Shaping a minibinder for a DUF6294 family protein

The target is a DUF6294 family protein from Streptosporangiaceae.

Target sequence: MRGTRRMLGAVSTAAALITGLTFTTTGTAHAQDAADLPTKTFTFGTGRAGDCTMFSGAQWILRADGRAKFTGRVTSSDDDDAWLMWAKIKDADGAVLGWLRNSHANPTNRTKFVMNMPSHRDSYRWDLDYDDAEFSPRLFPLIEHMALSSHC

Its binding site spans several strands, their neighbouring loops and a short helical stretch, mixing aromatic, aliphatic and charged side chains. The binder has 72 residues, with three helices and a long loop between the first two.

Starting design: SSSSSVSDSDVDLAFAALLEFQNDDGPDGSWSGSSSRDASFDAAVERYSDEALDRAFDRLADDRLRERLARA

Co-folded model of the target and the binder:
């Protein structure tokens, strides 16, 4: 009696991967939960602008609801410097779909992100959360590439 | 009050600025090296209100979506 339940569960798991029928009824009904939304992740190599360096491994993470987050680390060999970043989103053909917009640039230019670096002696973690950056959510299925530009 | 303070011609000019600078010669997944072009873009878009830019960005998104849906 006990072995049939355990063997049925193990066999059903393996067989269900082939059929997939039972697994399609879970999870998809929760499309409104932001934590379950699809994402697209873009990773960037070392960036240089003026006296400034962005370390390799910076990432933009785009979420299907039109929110975006960033993580990176940046430094300058000068004092009182700032890294300005523009982020274009592109389709599979490399055509520009638009720019990521700074959700907090009011009334300033919403097409750029700024990281201030007061001291050449430090490196600075640059974290933008999903509340800090946005794009038109209708574009999400089309986004396949990104290009970043900078001024420092 | 509402959108009467932002003219259609201001939105048209903002949209033209976005089109002028949308072409990016940098490779995908990299930082572009054209800092003078970025400074020119920054200066160009700062001439427009946030509302005009937001409408211009929405128009660009609509154009791209229309292009892909018409391909159907």
């Amino acid at each position: 009696m006990r072995g049939t339940r355990r063997m049925l569960g193990a066999v059903s798991t393996a067989a269900a991967l082939i059929t997939g029928l039972t697994f399609t009824t879970t999870g998809t009904a929760h499309a409104q939960d932001a934590a379950d939304l699809p994402t697209k992740t873009f990773t960037f190599g070392t960036g240089r602008a003026g006296d400034c360096t962005m370390f390799s491994g910076a990432q933009w993470i785009l979420r299907a609801d039109g929110r975006a987050k960033f993580t990176g680390r940046v430094t300058s060999s000068d004092d009182d410097d700032a890294w300005l970043m523009w982020a274009k989103i592109k389709d599979a053909d490399g055509a520009v779909l638009g720019w990521l917009r700074n959700s907090h640039a009011n009334p300033t230019n919403r097409t750029k992100f700024v990281m201030n670096m007061p001291s050449h002696r430090d490196s600075y973690r640059w974290d933008l959360d999903y509340d800090d950056a946005e794009f038109s959510p209708r574009l999400f299925p089309l986004i396949e590439h990104m290009a970043l530009s900078s001024h420092c | 009050s509402s959108s009467s303070s932002v003219s259609d011609s201001d939105v048209d000019l903002a949209f033209a600025a976005l089109l002028e600078f949308q072409n990016d010669d940098g490779p995908d997944g990299s930082w572009s090296g054209s800092s003078s072009r970025d400074a020119s873009f920054d200066a160009a878009v700062e001439r427009y209100s946030d509302e005009a830019l937001d409408r211009a960005f929405d128009r660009l998104a609509d154009d791209r979506l229309r292009e892909r849906l018409a391909r159907a």

Every structure and binding verdict here comes from computation, not from experiment. Each design makes a few replacements in the binder, building on the best design so far.

1. Problem: Are F21->H, D42->G and D62->P together likely to improve, impair or maintain binding? Solution: They are predicted to impair it severely, so the starting design stays. In that design, binder F21 rests on target W99, while binder D42 and D62 form salt bridges with target K112 and R138. The variant has no reliable modelled position on the target. Glycine and proline both tend to destabilise helices, which may matter as much as the lost charges.

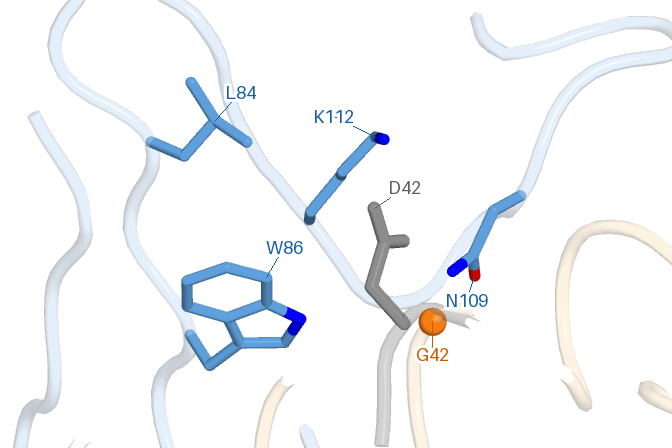
D42->G near target W86, N109 and K112, overlaid on the earlier design's pose, with the old side chain gray, the new one orange and target residues blue. Throughout, dashed lines are the polar contacts of just the one model drawn; a bond that most other predictions lack is treated as absent in the text.

2. Problem: Does the V45->L, D50->L variant show enhanced affinity over the best design so far? Solution: Yes, predicted affinity is enhanced, and both replacements carry forward. In helix 3, binder D50 lay against target P107. Leucine keeps that contact and adds target R110, which binder L53 now also touches. A nonpolar side chain plausibly suits the proline ring and the hydrocarbon stem of arginine. Binder position 45 only grazes the target before and after, though its contribution cannot be separated out.

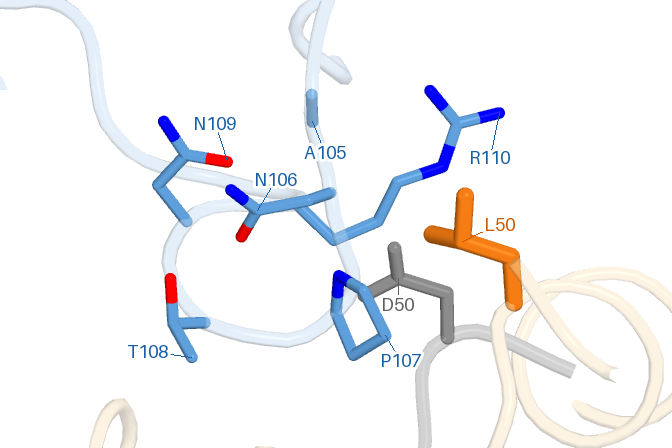
D50->L beside target N106, P107 and R110.

3. Problem: How do Q22->F, D42->M and L50->D affect recognition of the target? Solution: Predicted recognition suffers badly, and none is kept. Binder Q22 touched target V96, binder D42 paired with target K112, and binder L50 covered target P107 and R110. No dependable complex emerges to show what happens to these contacts. The starting design docked with aspartate at 50, so that reversal seems unlikely to explain everything; crowding at 22 or the loss of the acid at 42 may contribute.

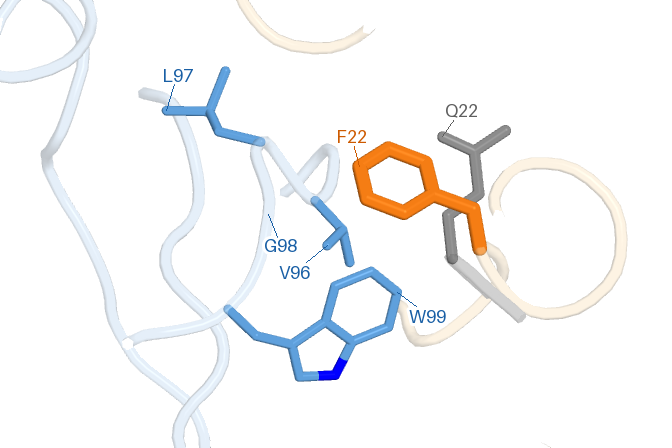
Q22->F beside target V96, L97 and W99.

4. Problem: Is the P27->L, E46->T, A61->D variant a poorer binder than the best design so far? Solution: Yes, it is predicted to be far poorer and is dropped. Binder P27 only brushed target A147, binder E46 met target T108, and binder A61 sat against target L139. The new arrangement is too uncertain to read. Pressing a charge against leucine is a plausible cost, although removing the proline could also reshape the binder's loop.

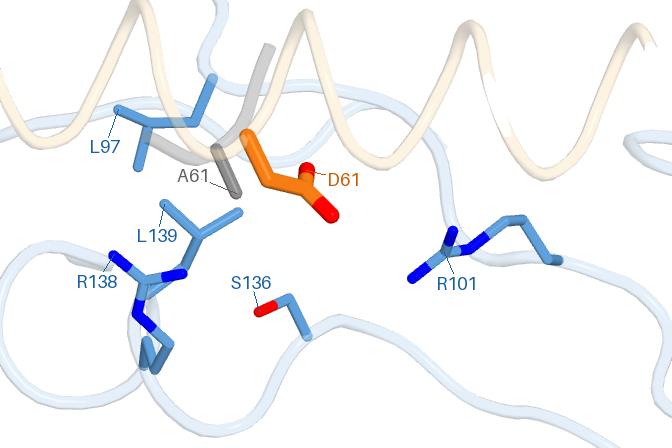
A61->D near target L97, R138 and L139.

5. Problem: With S32->T, S35->N and E46->Y, is the binder stronger or weaker? Solution: It is predicted to be weaker, so we leave these behind. Binder T32 keeps serine's hydrogen bonds to the backbone of target L148 but loses contact with target S149. Binder N35 gains a hydrogen bond to target H151, where serine had no steady partner, and binder Y46 still meets target T108. Binder D42 also stops nestling against target K112. The lost packing may outweigh the new bond, but the contacts do not settle the cause.

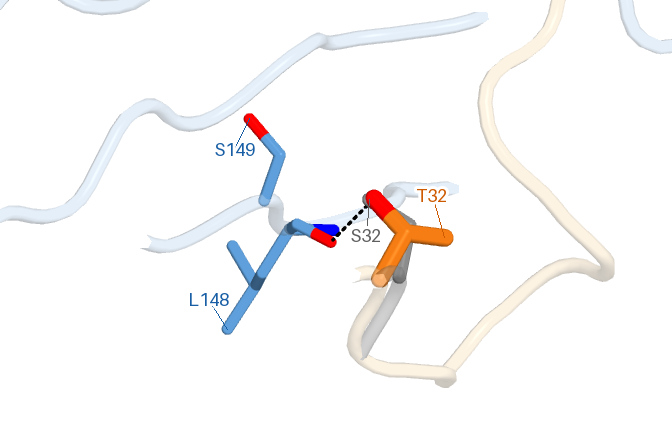
S32->T alongside target L148 and S149.

6. Problem: Do N23->Y and F57->N leave binding increased, decreased or unchanged? Solution: Predicted binding is sharply decreased, and both are discarded. Binder N23 made a backbone hydrogen bond with target K88, while the ring of binder F57 spanned target W99, R101 and T111. The variant cannot be placed with confidence. Small, polar asparagine would struggle to cover that broad surface, making it the likelier culprit, though the two replacements are not tried separately.

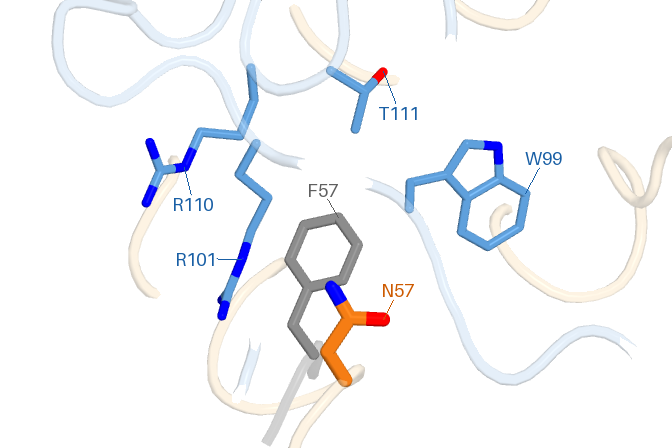
F57->N among target W99, R101 and T111, overlaid on the earlier design's pose.

7. Problem: Should we expect Q22->A, S30->G and A39->R to improve, impair or maintain binding? Solution: They are predicted to improve it, and all three carry forward. In helix 2, binder A39 had no steady partner, whereas the longer arginine lies against target H151 and hydrogen-bonds to it. Binder A22 keeps target V96 and adds W99, and binder G30 preserves the backbone pairing with target L148. Elsewhere, binder R68 gains a salt bridge to target D93 as binder L18 eases off target W99. Arginine's reach is an appealing explanation, but the gain belongs to the trio.

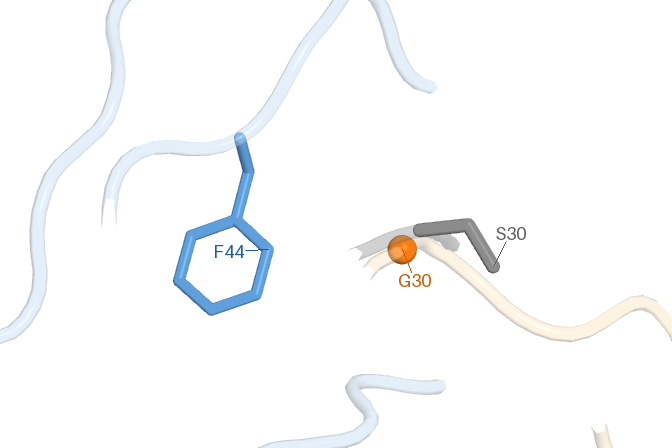
S30->G near target F44.

8. Problem: Does affinity rise with L18->Q, F21->M and R71->Q? Solution: No, predicted affinity is greatly diminished, and the variant is set aside. Binder F21 lay on target W99, which binder L18 just skimmed, and binder R71 formed salt bridges with target D91 and D93. No trustworthy binding position remains. Losing an aromatic ring at one patch and a positive charge at another could loosen both at once.

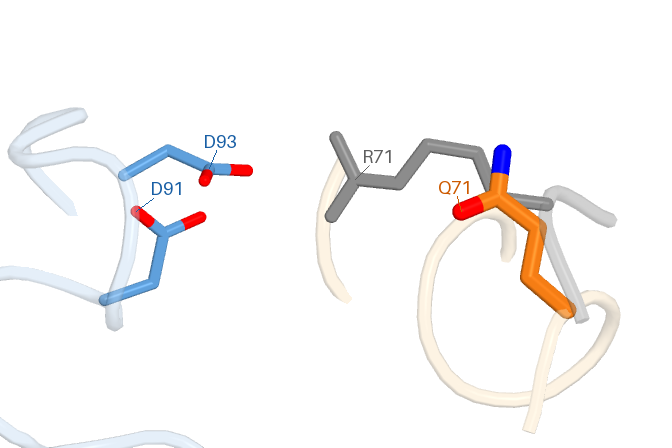
R71->Q near target D91 and D93.

9. Problem: What do L18->I, D54->K and R64->Y do to recognition? Solution: Recognition suffers in the prediction, so none is adopted. Binder D54 bridged target R101 and R110, but lysine finds no steady partner, as one might expect of a positive charge facing two arginines. Binder Y64 trades a hydrogen bond to the backbone of target V96 for one to target D91, keeps target L97 and adds L142. Binder I18 settles on target W99, while binder R68 and R71 lose their bridges to target D93. The lost charge pairs probably outweigh the added packing.

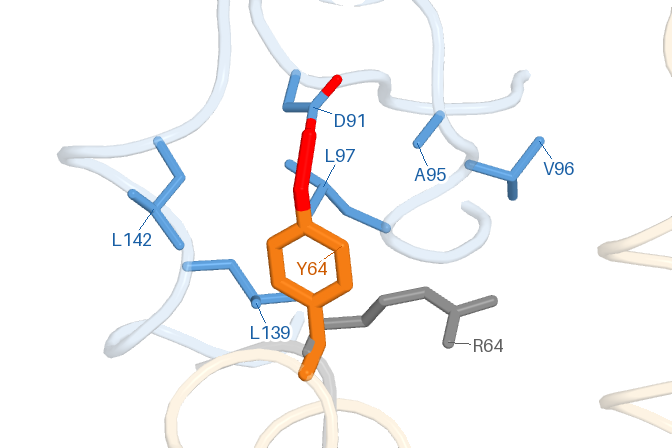
R64->Y among target D91, V96, L97 and L142.

10. Problem: Do D28->G and E51->A make a poorer binder? Solution: No, the two designs are predicted to be about equivalent, and the earlier one stays. In the loop, binder D28 paired with target K90 and touched H145. Glycine offers only a backbone hydrogen bond to K90, but binder D25 picks up the salt bridge, which may compensate. Binder position 51 has no lasting target contact with either side chain.

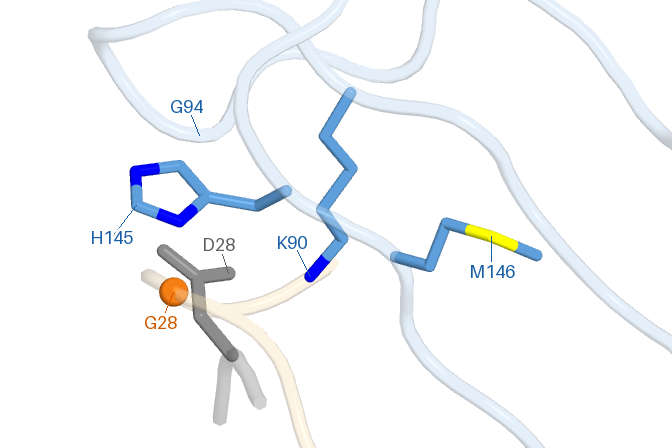
D28->G near target K90, H145 and M146.

11. Problem: Which better describes the F21->Y, S35->E, D42->S variant, stronger or weaker? Solution: Neither; it is predicted to bind about equally and is not taken up. Binder Y21 lies on target W99 just as phenylalanine did. Binder E35 hydrogen-bonds to target H151, where serine had only brushed target S150. Binder S42 gives up the salt bridge to target K112 but keeps its hydrogen bond and packing with target W86. That bridge therefore looks dispensable, at least alongside these other changes.

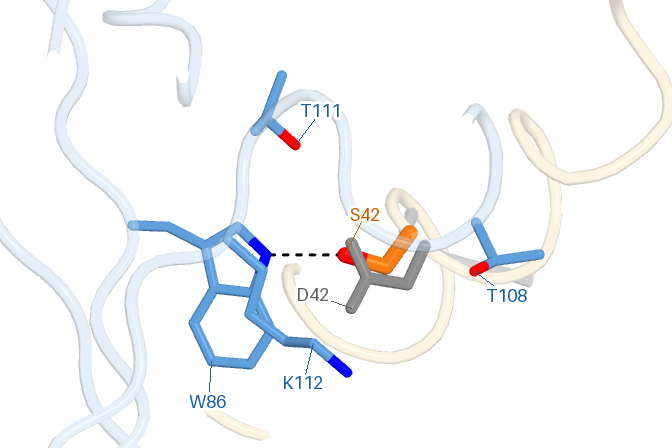
D42->S near target W86, T111 and K112.

12. Problem: Is binding increased, decreased or unchanged by F41->L, E51->A and D58->E? Solution: Predicted binding is increased, and all three carry forward. Binder D58 scarcely reached target R101 and S136. Glutamate, one carbon longer, forms salt bridges with target R101 and R138 and a hydrogen bond with S136. Binder L41 keeps target W99 but lets go of T111, and binder position 51 still has no steady partner. Binder L18 regains target W99, while binder D28 loses its bridge to target K90. The longer acid seems the likeliest source of the gain, though it is never tested alone.

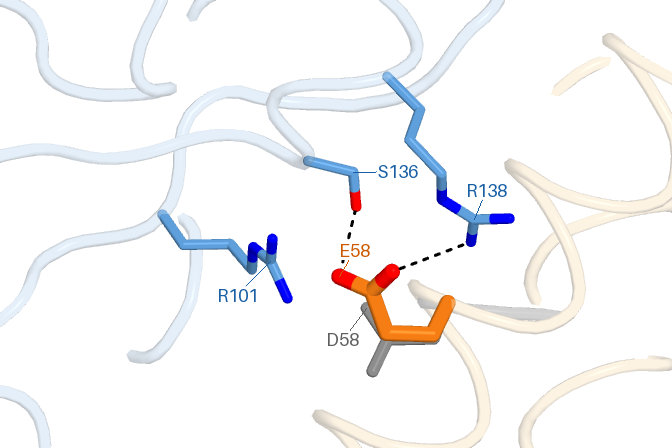
D58->E among target R101, S136 and R138.

13. Problem: Are F21->S, W31->K and D54->Q likely to improve, impair or maintain binding? Solution: They are predicted to impair it heavily, and none is retained. Binder W31 nestled among target F44, T46, G47, M54, W83 and L148 and hydrogen-bonded to the backbone of target G45. Binder F21 covered target W99, and binder D54 paired with target R101 and R110. The variant finds no convincing placement. Lysine seems ill suited to tryptophan's largely nonpolar pocket, but three contact patches change together here.

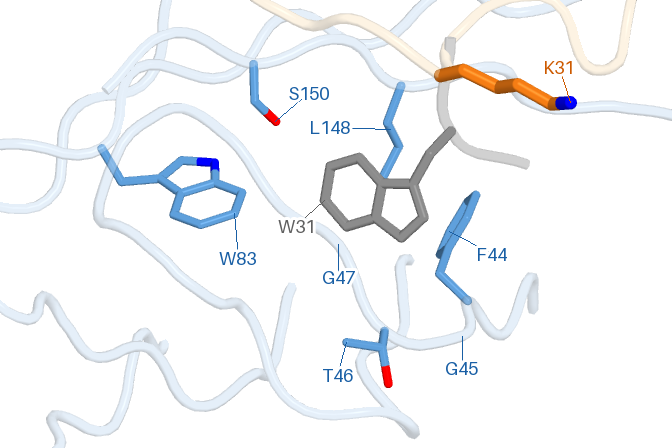
W31->K among target F44, G45, W83 and L148, overlaid on the earlier design's pose.

14. Problem: Does the D38->I, A61->F, L65->D variant show enhanced affinity? Solution: No, its predicted affinity is far lower, and it is dropped. Binder D38 lay against target W86, paired with K88 and hydrogen-bonded to W99 and S149. Binder A61 touched target L139, and binder L65 met target R138 and L142. The modelled complex is now unreliable. Isoleucine cannot supply those polar bonds, phenylalanine may crowd L139, and aspartate is a poor partner for L142, so any of them could contribute.

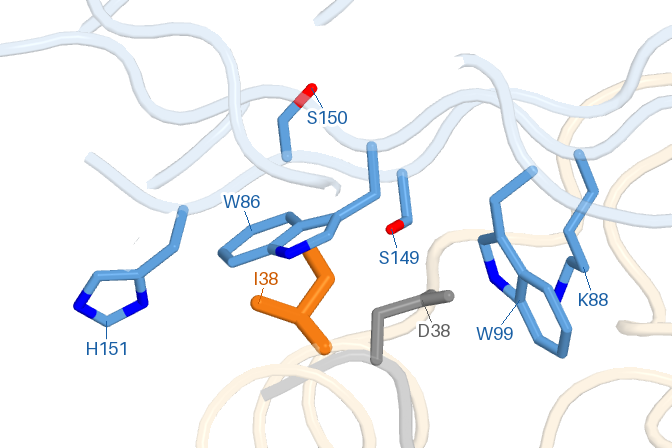
D38->I among target W86, K88, W99 and S149, overlaid on the earlier design's pose.

15. Problem: How do Y48->F and R64->K affect recognition? Solution: Predicted recognition looks essentially the same, so the best design so far stands. Binder position 48 only skims target P107 with either ring. Binder K64 reproduces arginine's hydrogen bond to the backbone of target V96 and its contact with L97, and binder R68 regains a bridge to target D93. Either long, positive side chain apparently serves at 64.

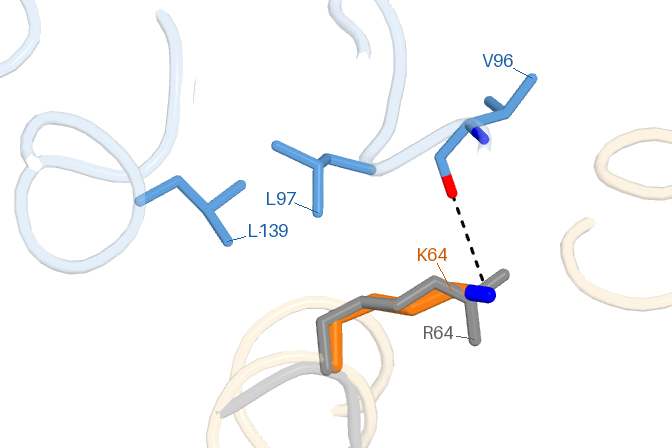
R64->K beside target V96, L97 and L139.

16. Problem: Is the S35->N, R39->G, E58->R variant a poorer binder? Solution: Yes, it is predicted to be much poorer and is not kept. Binder S35 and R39 both lay against target W86, also reaching target S150 and H151 respectively. Binder E58 engaged target R101, S136 and R138. No credible pose shows the new contacts. Arginine at 58 would plausibly repel the target's two arginines, while glycine at 39 removes packing and may weaken helix 2.

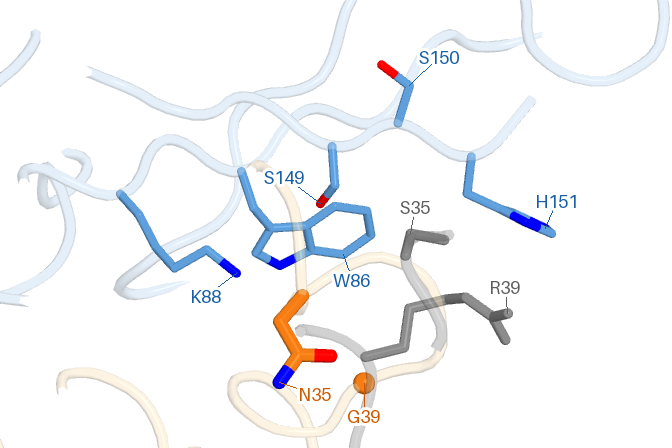
S35->N and R39->G near target W86, S150 and H151, overlaid on the earlier design's pose.

17. Problem: Do F21->H and S35->A give a stronger binder or a weaker one? Solution: Neither; predicted binding is about the same, and they are not adopted. Binder H21 keeps a flat ring on target W99. Binder A35 still touches target S150 but loses serine's hydrogen bond there and its contact with target W86, while binder R39 gains a hydrogen bond to target H151. Histidine's acceptability here suggests that the trouble in design 1 came mainly from the other two replacements.

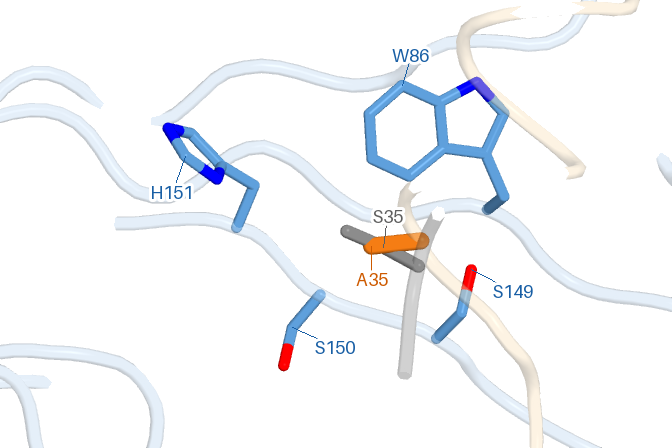
S35->A near target W86, S150 and H151.

The best design overall is design 12, which is predicted to bind far better than the start and has a confidently modelled interface. It carries Q22->A, S30->G, A39->R, F41->L, V45->L, D50->L, E51->A and D58->E.

Final design: SSSSSVSDSDVDLAFAALLEFANDDGPDGGWSGSSSRDRSLDAALERYSLAALDRAFERLADDRLRERLARA

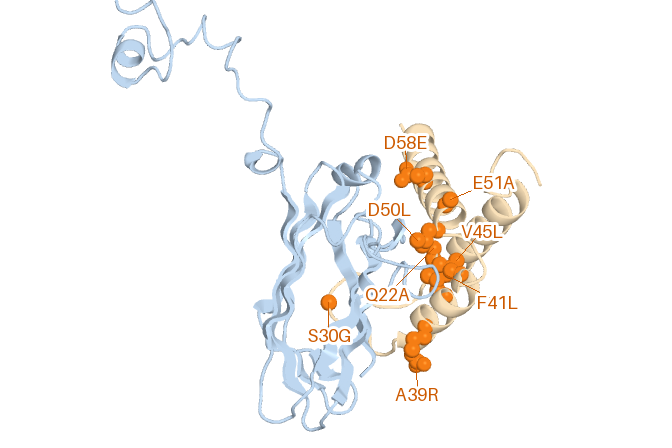
The whole final complex, with the target pale blue, the binder pale orange and side chains that differ from the start as orange spheres.

So what does this target want? Because replacements come in groups, the lessons for single positions are inferences. The predictions favor a tryptophan at binder position 31, filling the pocket around target F44, W83 and L148, with the backbone of binder 30 and 32 paired to the adjacent target strand. Around target W99, they favor phenylalanine at binder 57, leucine at 41 and a ring at 21, where phenylalanine, tyrosine and histidine all serve.

The preferred charges complement the target's: binder D38 for target K88, and binder D54, E58 and D62 for target R101, R110 and R138. Binder R39 reaches target H151, binder R71 pairs with target D93, and arginine or lysine suits binder 64. Nonpolar side chains are favored at binder 50, against target P107, and at binder 61 and 65, against target L139 and L142.

The predictions argue against positive charges at binder 54 or 58, acids at 61 or 65, bulk at 61, polar substitutes for binder W31 or F57, and glycine or proline within the contacting helices.